Researcher: A helical threonine offers both its side chain and its backbone for hydrogen bonding on our target, bacterial small ribosomal subunit protein bS16. The design is an 87-residue minibinder.

Target sequence: MVKIRLMRMGRVHYPLYRIVAVDSRVKRNGKYIALIGHLNPALKENKCKLDETVALDWLNKGAIPTDTVRSLFSESGLWKKFIESKNKKETSPKK

Starting design: GPEMRDLLNVMIAVLNQIIEVAEEKIKKGPSPKKRLKLKTILLRARNIKDDIKELIEEGGEEEFTEEDLRAARDLINVYNALRDYAQ

Here is the predicted structure of the unmutated complex.
Amino acid sequence: MVKIRLMRMGRVHYPLYRIVAVDSRVKRNGKYIALIGHLNPALKENKCKLDETVALDWLNKGAIPTDTVRSLFSESGLWKKFIESKNKKETSPKK
Amino acid sequence: GPEMRDLLNVMIAVLNQIIEVAEEKIKKGPSPKKRLKLKTILLRARNIKDDIKELIEEGGEEEFTEEDLRAARDLINVYNALRDYAQ
Repeated sequence: MVKIRLMRMGRVHYPLYRIVAVDSRVKRNGKYIALIGHLNPALKENKCKLDETVALDWLNKGAIPTDTVRSLFSESGLWKKFIESKNKKETSPKK
Repeated sequence: GPEMRDLLNVMIAVLNQIIEVAEEKIKKGPSPKKRLKLKTILLRARNIKDDIKELIEEGGEEEFTEEDLRAARDLINVYNALRDYAQ
């Protein structure tokens, strides 16, 4: 199972994060499958930068974001795009 | 063992309180510097909570492996550092 989690990087004064895809069956040792984005909470603007193509690809493959990453995806509008892409792909009219 | 799981669950409860307090303080319209500190605390607390929940779920009802115990001790250290920073 692939999860999307927030990985803390940087020094004590710079709490930087990477948004990464990881295999939940592999032990926690800082390795990840793919880089999805970056988060710098100290910035006033553009705090979260996502590679939306990579993120959507993993989400469509069934990757499960942690609660924190899910909130970031919602705030950025990515989660809405993911839901809309699923509806269009299924082409199921709502009755 | 079970004592480590109990400690991790207590840490989740404390992290929930830290999150609630930080959210309340942000609503009061603090200075930009204080707001940044509060948002940093909030993000770290939520992320630590996610990591603790995942560790507990991976172990299920089984005893933690040595590698899982090391991960738990690392999370305890990060949790303690957050508590100190949040003072």

Modeller: Every structure and binding outcome here is computed, and none is an experimental measurement. Substitutions always refer to the binder.

Researcher: Is D50N a good or bad idea for binding?

Modeller: Bad; predicted binding drops sharply. Asp50, on the binder's second helix, hydrogen-bonds to target Thr66 and Thr68, including the Thr68 backbone. Asparagine is similar in size but replaces an acceptor oxygen with a donor group, which may break that network. The variant has no reliable placement on the target.

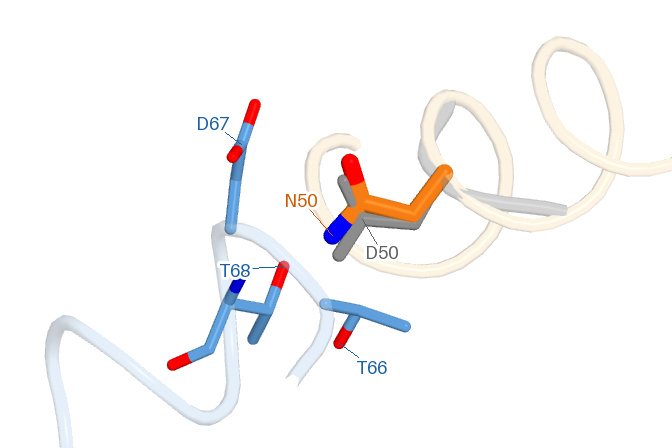
D50N overlaid on the earlier pose, with the old side chain gray, the new one orange, and target Thr66, Asp67 and Thr68 blue. The close-ups each come from a single predicted structure, whose polar contacts are dashed; some don't hold up in repeat predictions, and the text doesn't count them.

Researcher: Does R46S/D50T enhance binding?

Modeller: No, it greatly reduces modelled binding. Binder Arg46 makes a backbone hydrogen bond to target Thr68, beside the Asp50 network. With both replaced, the docking is uncertain, and their effects can't be separated.

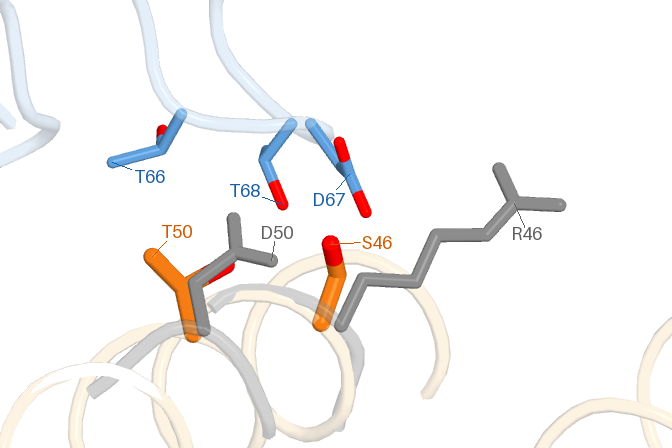
R46S/D50T overlaid on the earlier pose, near target Thr66, Asp67 and Thr68.

Researcher: Does E54K give the target a stronger partner?

Modeller: No, a much weaker one is predicted. Glu54, on the binder's second helix, forms salt bridges with target Lys3, Arg5 and Arg28. That positive cluster probably repels lysine, and no dependable complex emerges.

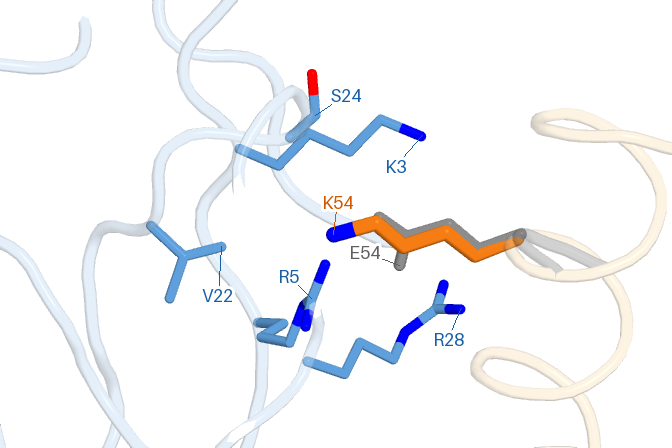
E54K overlaid on the earlier pose, near target Lys3, Arg5 and Arg28.

Researcher: Is binding preserved, improved or reduced following D50H?

Modeller: Greatly reduced, in the prediction, with no clear binding position. Histidine's bulky ring probably can't reproduce aspartate's hydrogen bonds to the target threonines.

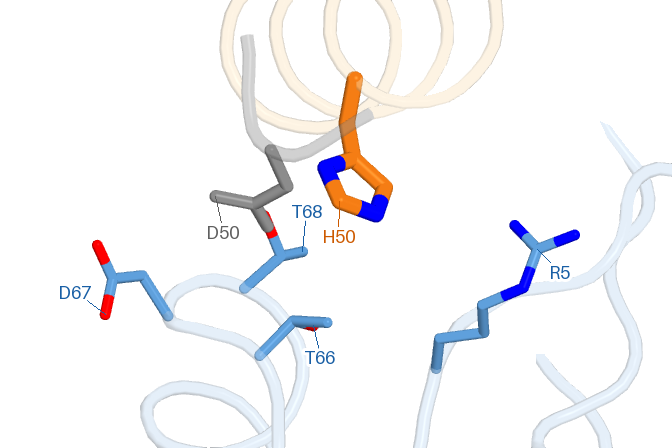
D50H beside target Arg5, Thr66, Asp67 and Thr68.

Researcher: Is N47T a favourable change?

Modeller: No, it is predicted to be very unfavourable. Binder Asn47 rests against target Leu6. Threonine branches close to the backbone and may fit this helical site poorly, though the variant's placement is too uncertain to tell.

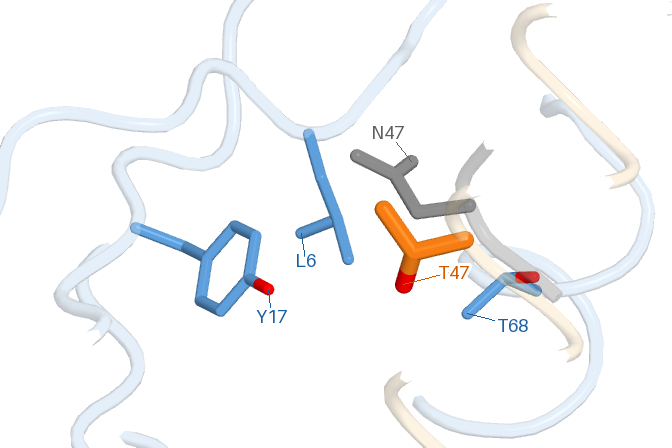
N47T beside target Leu6, Tyr17 and Thr68.

Researcher: R44M: good idea or bad?

Modeller: Good; predicted affinity rises. Arg44, on the binder's second helix, sits near the likewise positive target Arg8. Methionine instead packs against target Pro15, so it plausibly trades repulsion for nonpolar contact. Elsewhere, binder Leu36, Glu67 and Asn77 gain contacts with target Leu43, Arg28 and Val12, respectively. R44M is carried forward.

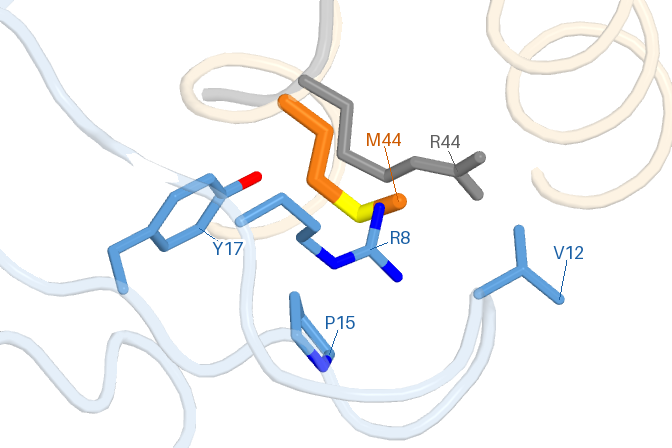
R44M among target Arg8, Val12, Pro15 and Tyr17.

Researcher: Does adding D50T/N77M enhance binding?

Modeller: No, computed binding falls steeply. Binder Thr50 only grazes target Thr66, without aspartate's hydrogen bonds, and binder Met77 loses the contact with target Val12. The binder shifts, and its Lys53 no longer bridges to target Asp67. Either substitution could contribute.

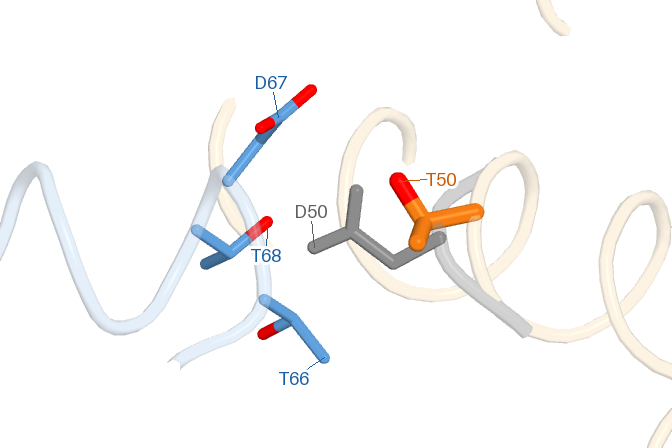
D50T beside target Thr66, Asp67 and Thr68.

Researcher: Does E67D make a stronger partner than the best design so far?

Modeller: No, a roughly equivalent one is predicted. Either acid on the binder's third helix lies against target Arg28, so the length difference seems unimportant. Glu67 stays.

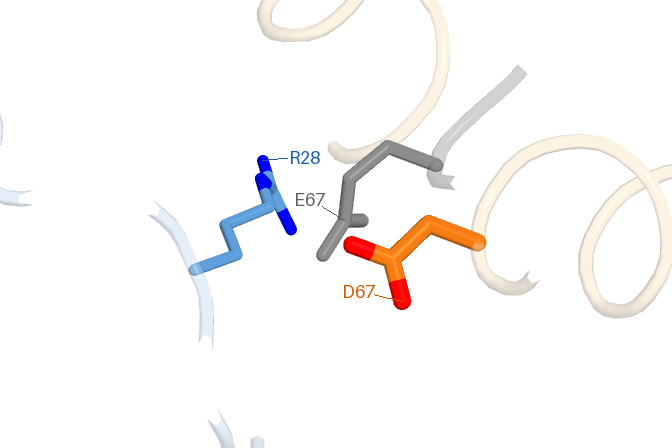
E67D beside target Arg28.

Researcher: Does D50R preserve, improve or reduce binding?

Modeller: It reduces predicted binding severely, leaving no convincing docking. Arginine might seem suited to nearby target Asp67, but its long side chain donates hydrogen bonds where the target threonines apparently need a compact acceptor.

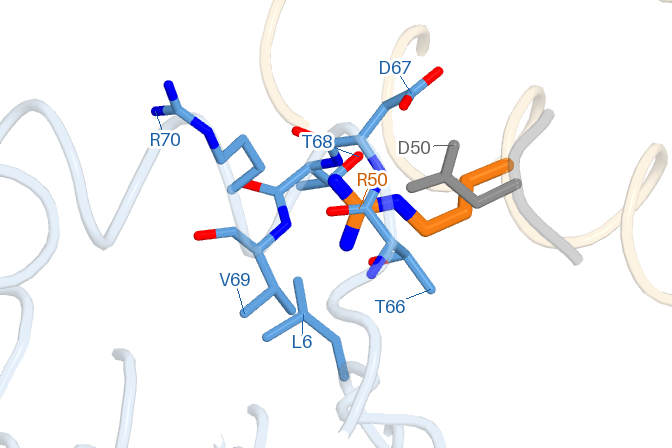
D50R overlaid on the earlier pose, near target Thr66, Asp67, Thr68 and Arg70.

Researcher: Is A71L/N77E favourable?

Modeller: Yes, the prediction is favourable. On the binder's third helix, Glu77 keeps asparagine's contact with target Val12, adding a salt bridge to target Arg8 and a hydrogen bond to the target's His13 backbone. Binder position 71 makes no consistent contact before or after. That suggests a role for glutamate without isolating it. Both substitutions are kept.

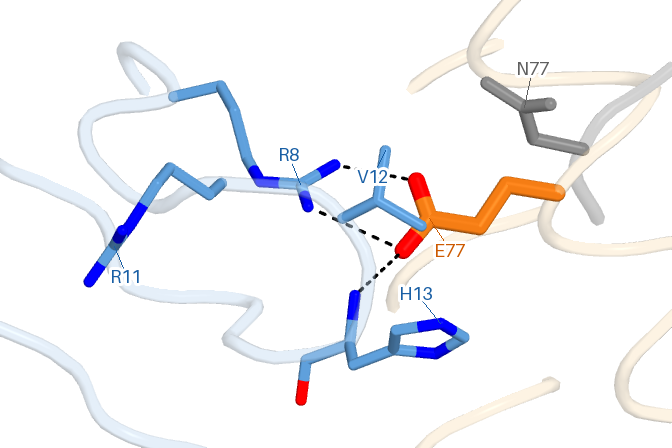
N77E among target Arg8, Arg11, Val12 and His13.

Researcher: Is D50L a good or bad idea?

Modeller: Bad; expected binding drops a long way. Leucine still touches target Thr66, but its side chain cannot hydrogen-bond. New contacts, including a salt bridge from binder Asp51 to target Arg5, apparently don't compensate.

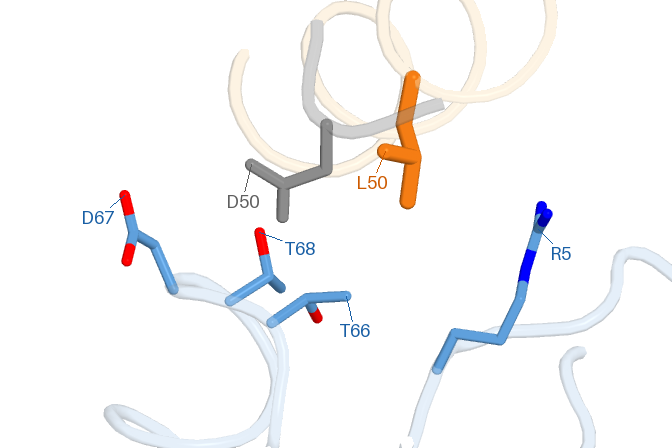
D50L beside target Arg5, Thr66, Asp67 and Thr68.

Researcher: Does the D50H/D74Y variant enhance binding?

Modeller: No, predicted binding is far weaker, and the arrangement is unresolved. This removes both the Asp50 carboxylate and the charge that lets binder Asp74 pair with target Arg8. D50H alone is already damaging in the starting design, so tyrosine's share is unknown.

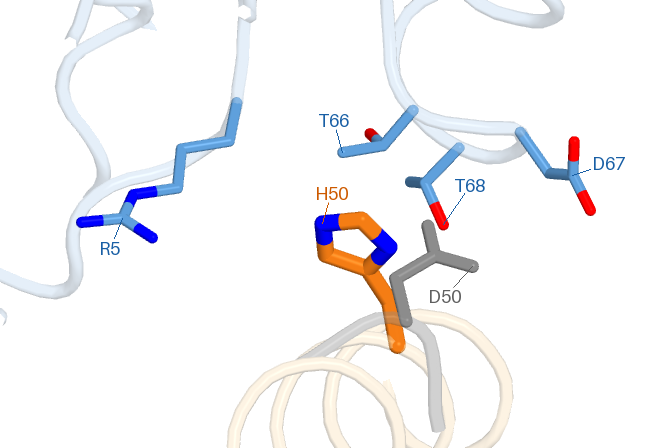
D50H overlaid on the earlier pose, near target Arg5, Thr66, Asp67 and Thr68.

Researcher: Does E63Y give the target a stronger partner?

Modeller: No, a comparable one, as modelled. Glu63, in a binder loop, has no lasting target contact. Tyrosine reaches target Lys27, but binder Glu54 loses its bridge to target Lys3, perhaps cancelling any gain. Glu63 stays.

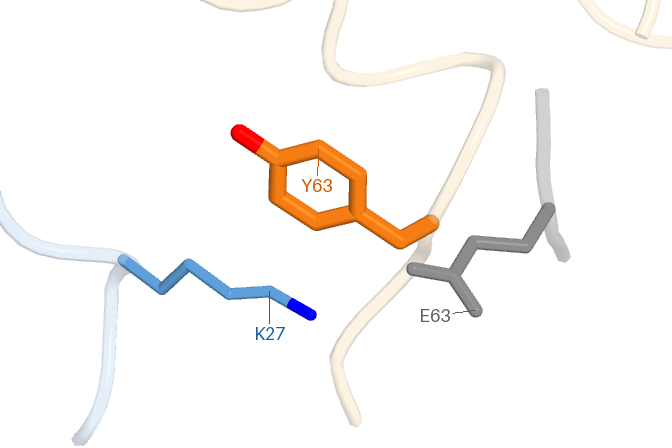
E63Y beside target Lys27.

Researcher: Is binding preserved, improved or reduced after E77I?

Modeller: Reduced, according to the prediction. Isoleucine retains the packing against target Val12 but loses the bonds to target Arg8 and His13. This supports the idea that glutamate's polar contacts help beyond packing alone.

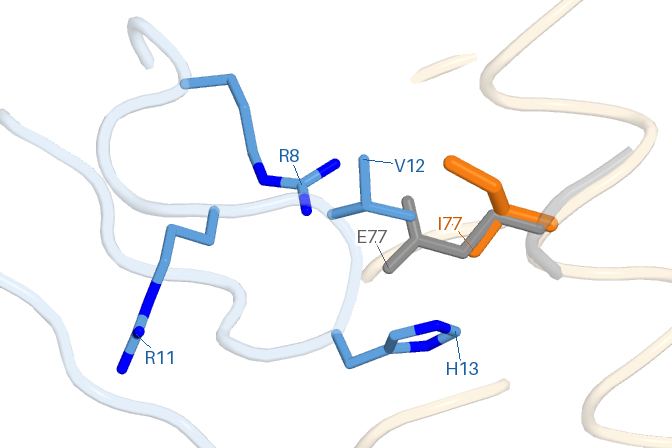
E77I among target Arg8, Arg11, Val12 and His13.

Researcher: Is E58L a favourable substitution?

Modeller: No, it is computed to be strongly unfavourable. Either side chain, on the binder's second helix, merely brushes target Ser24, so local contacts don't explain it. Elsewhere, binder Leu36, Glu54 and Glu67 lose contacts with target Ala42, Lys3 and Arg28, respectively. Removing negative charge near this basic surface may contribute.

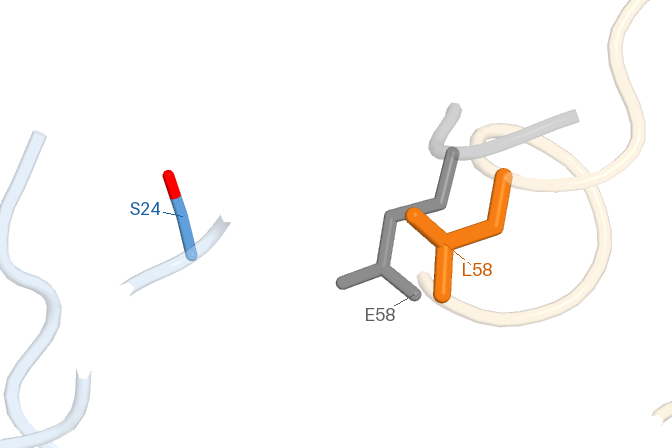
E58L beside target Ser24.

Researcher: K25F: good idea or bad?

Modeller: Good; modelled affinity rises. Position 25, on the binder's first helix, has no persistent target contact with either residue. However, binder Thr65 gains a hydrogen bond to the backbone of target Arg28, and binder Asp68 gains a salt bridge to that arginine. The effect may be indirect, through how the helices settle. K25F joins the best design so far.

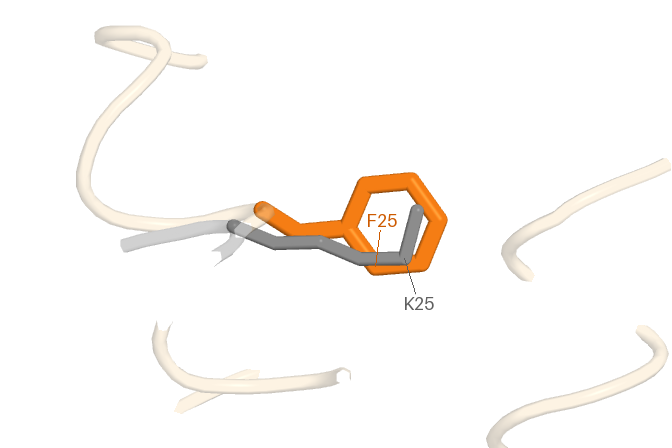
K25F, with no target residue near enough to be drawn.

Researcher: Does A81M enhance binding?

Modeller: No, predicted binding is essentially unaltered. Neither residue engages the target steadily, and binder Leu43 loses contact with target Tyr17 at little apparent cost. Ala81 stays.

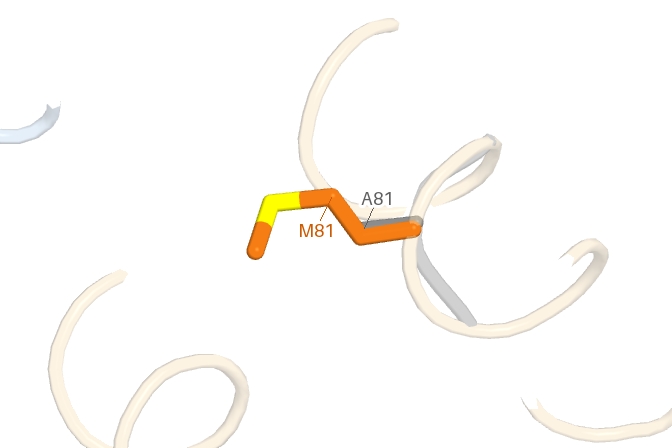
A81M, with no target residue near enough to be drawn.

Researcher: Does L36F make a stronger partner?

Modeller: No, a far weaker one is predicted. Both side chains, on the binder's second helix, lie against target Ala42, Leu43 and Lys44. With phenylalanine, though, binder Thr40 loses its hydrogen bond to the target's Pro41 backbone, and binder Leu43 leaves target Tyr17. The larger ring may disturb the neighbouring fit.

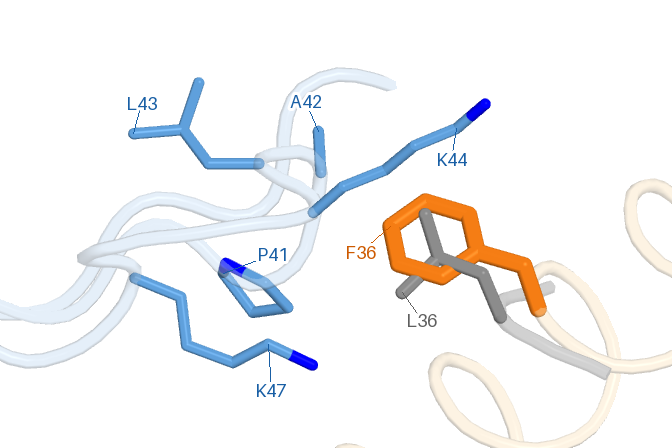
L36F among target Pro41, Ala42, Leu43, Lys44 and Lys47.

Researcher: Which design comes out best overall?

Modeller: The one carrying K25F/R44M/A71L/N77E, with a confidently modelled interface and far better predicted binding than the start.

Final design: GPEMRDLLNVMIAVLNQIIEVAEEFIKKGPSPKKRLKLKTILLMARNIKDDIKELIEEGGEEEFTEEDLRLARDLIEVYNALRDYAQ

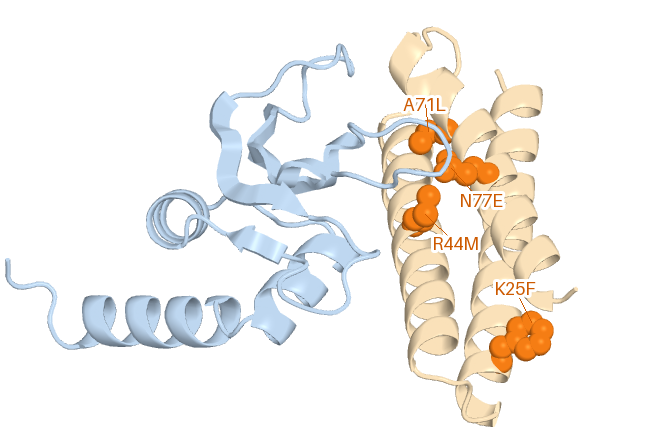
The whole final complex, with the target pale blue, the binder pale orange and side chains that differ from the start as orange spheres.

Researcher: What does this target want from a binder?

Modeller: The predictions favour a helix anchored by Asp50, hydrogen-bonding to target Thr66 and Thr68 despite the nearby target Asp67. Every variant replacing it fares far worse. Along that helix, they favour nonaromatic, nonpolar side chains: Leu36 against the target loop around Ala42, Leu43 against target Tyr17, Leu39 and Pro41, and Met44 against target Pro15. Binder Thr40 and Asn47 add packing and hydrogen bonds.

Around this core, they favour acids facing the target's basic residues: binder Asp51, Glu54 and Asp68 at target Arg28, with Glu54 also reaching target Lys3, and binder Asp74 and Glu77 at target Arg8. They also favour keeping binder Glu58 and Phe25, despite little or no direct contact, while binder positions 63, 67 and 81 tolerate the substitutions tried. They argue against positive charge at binder positions 44 and 54, threonine at 47, isoleucine in place of Glu77, and a bulky ring at 36.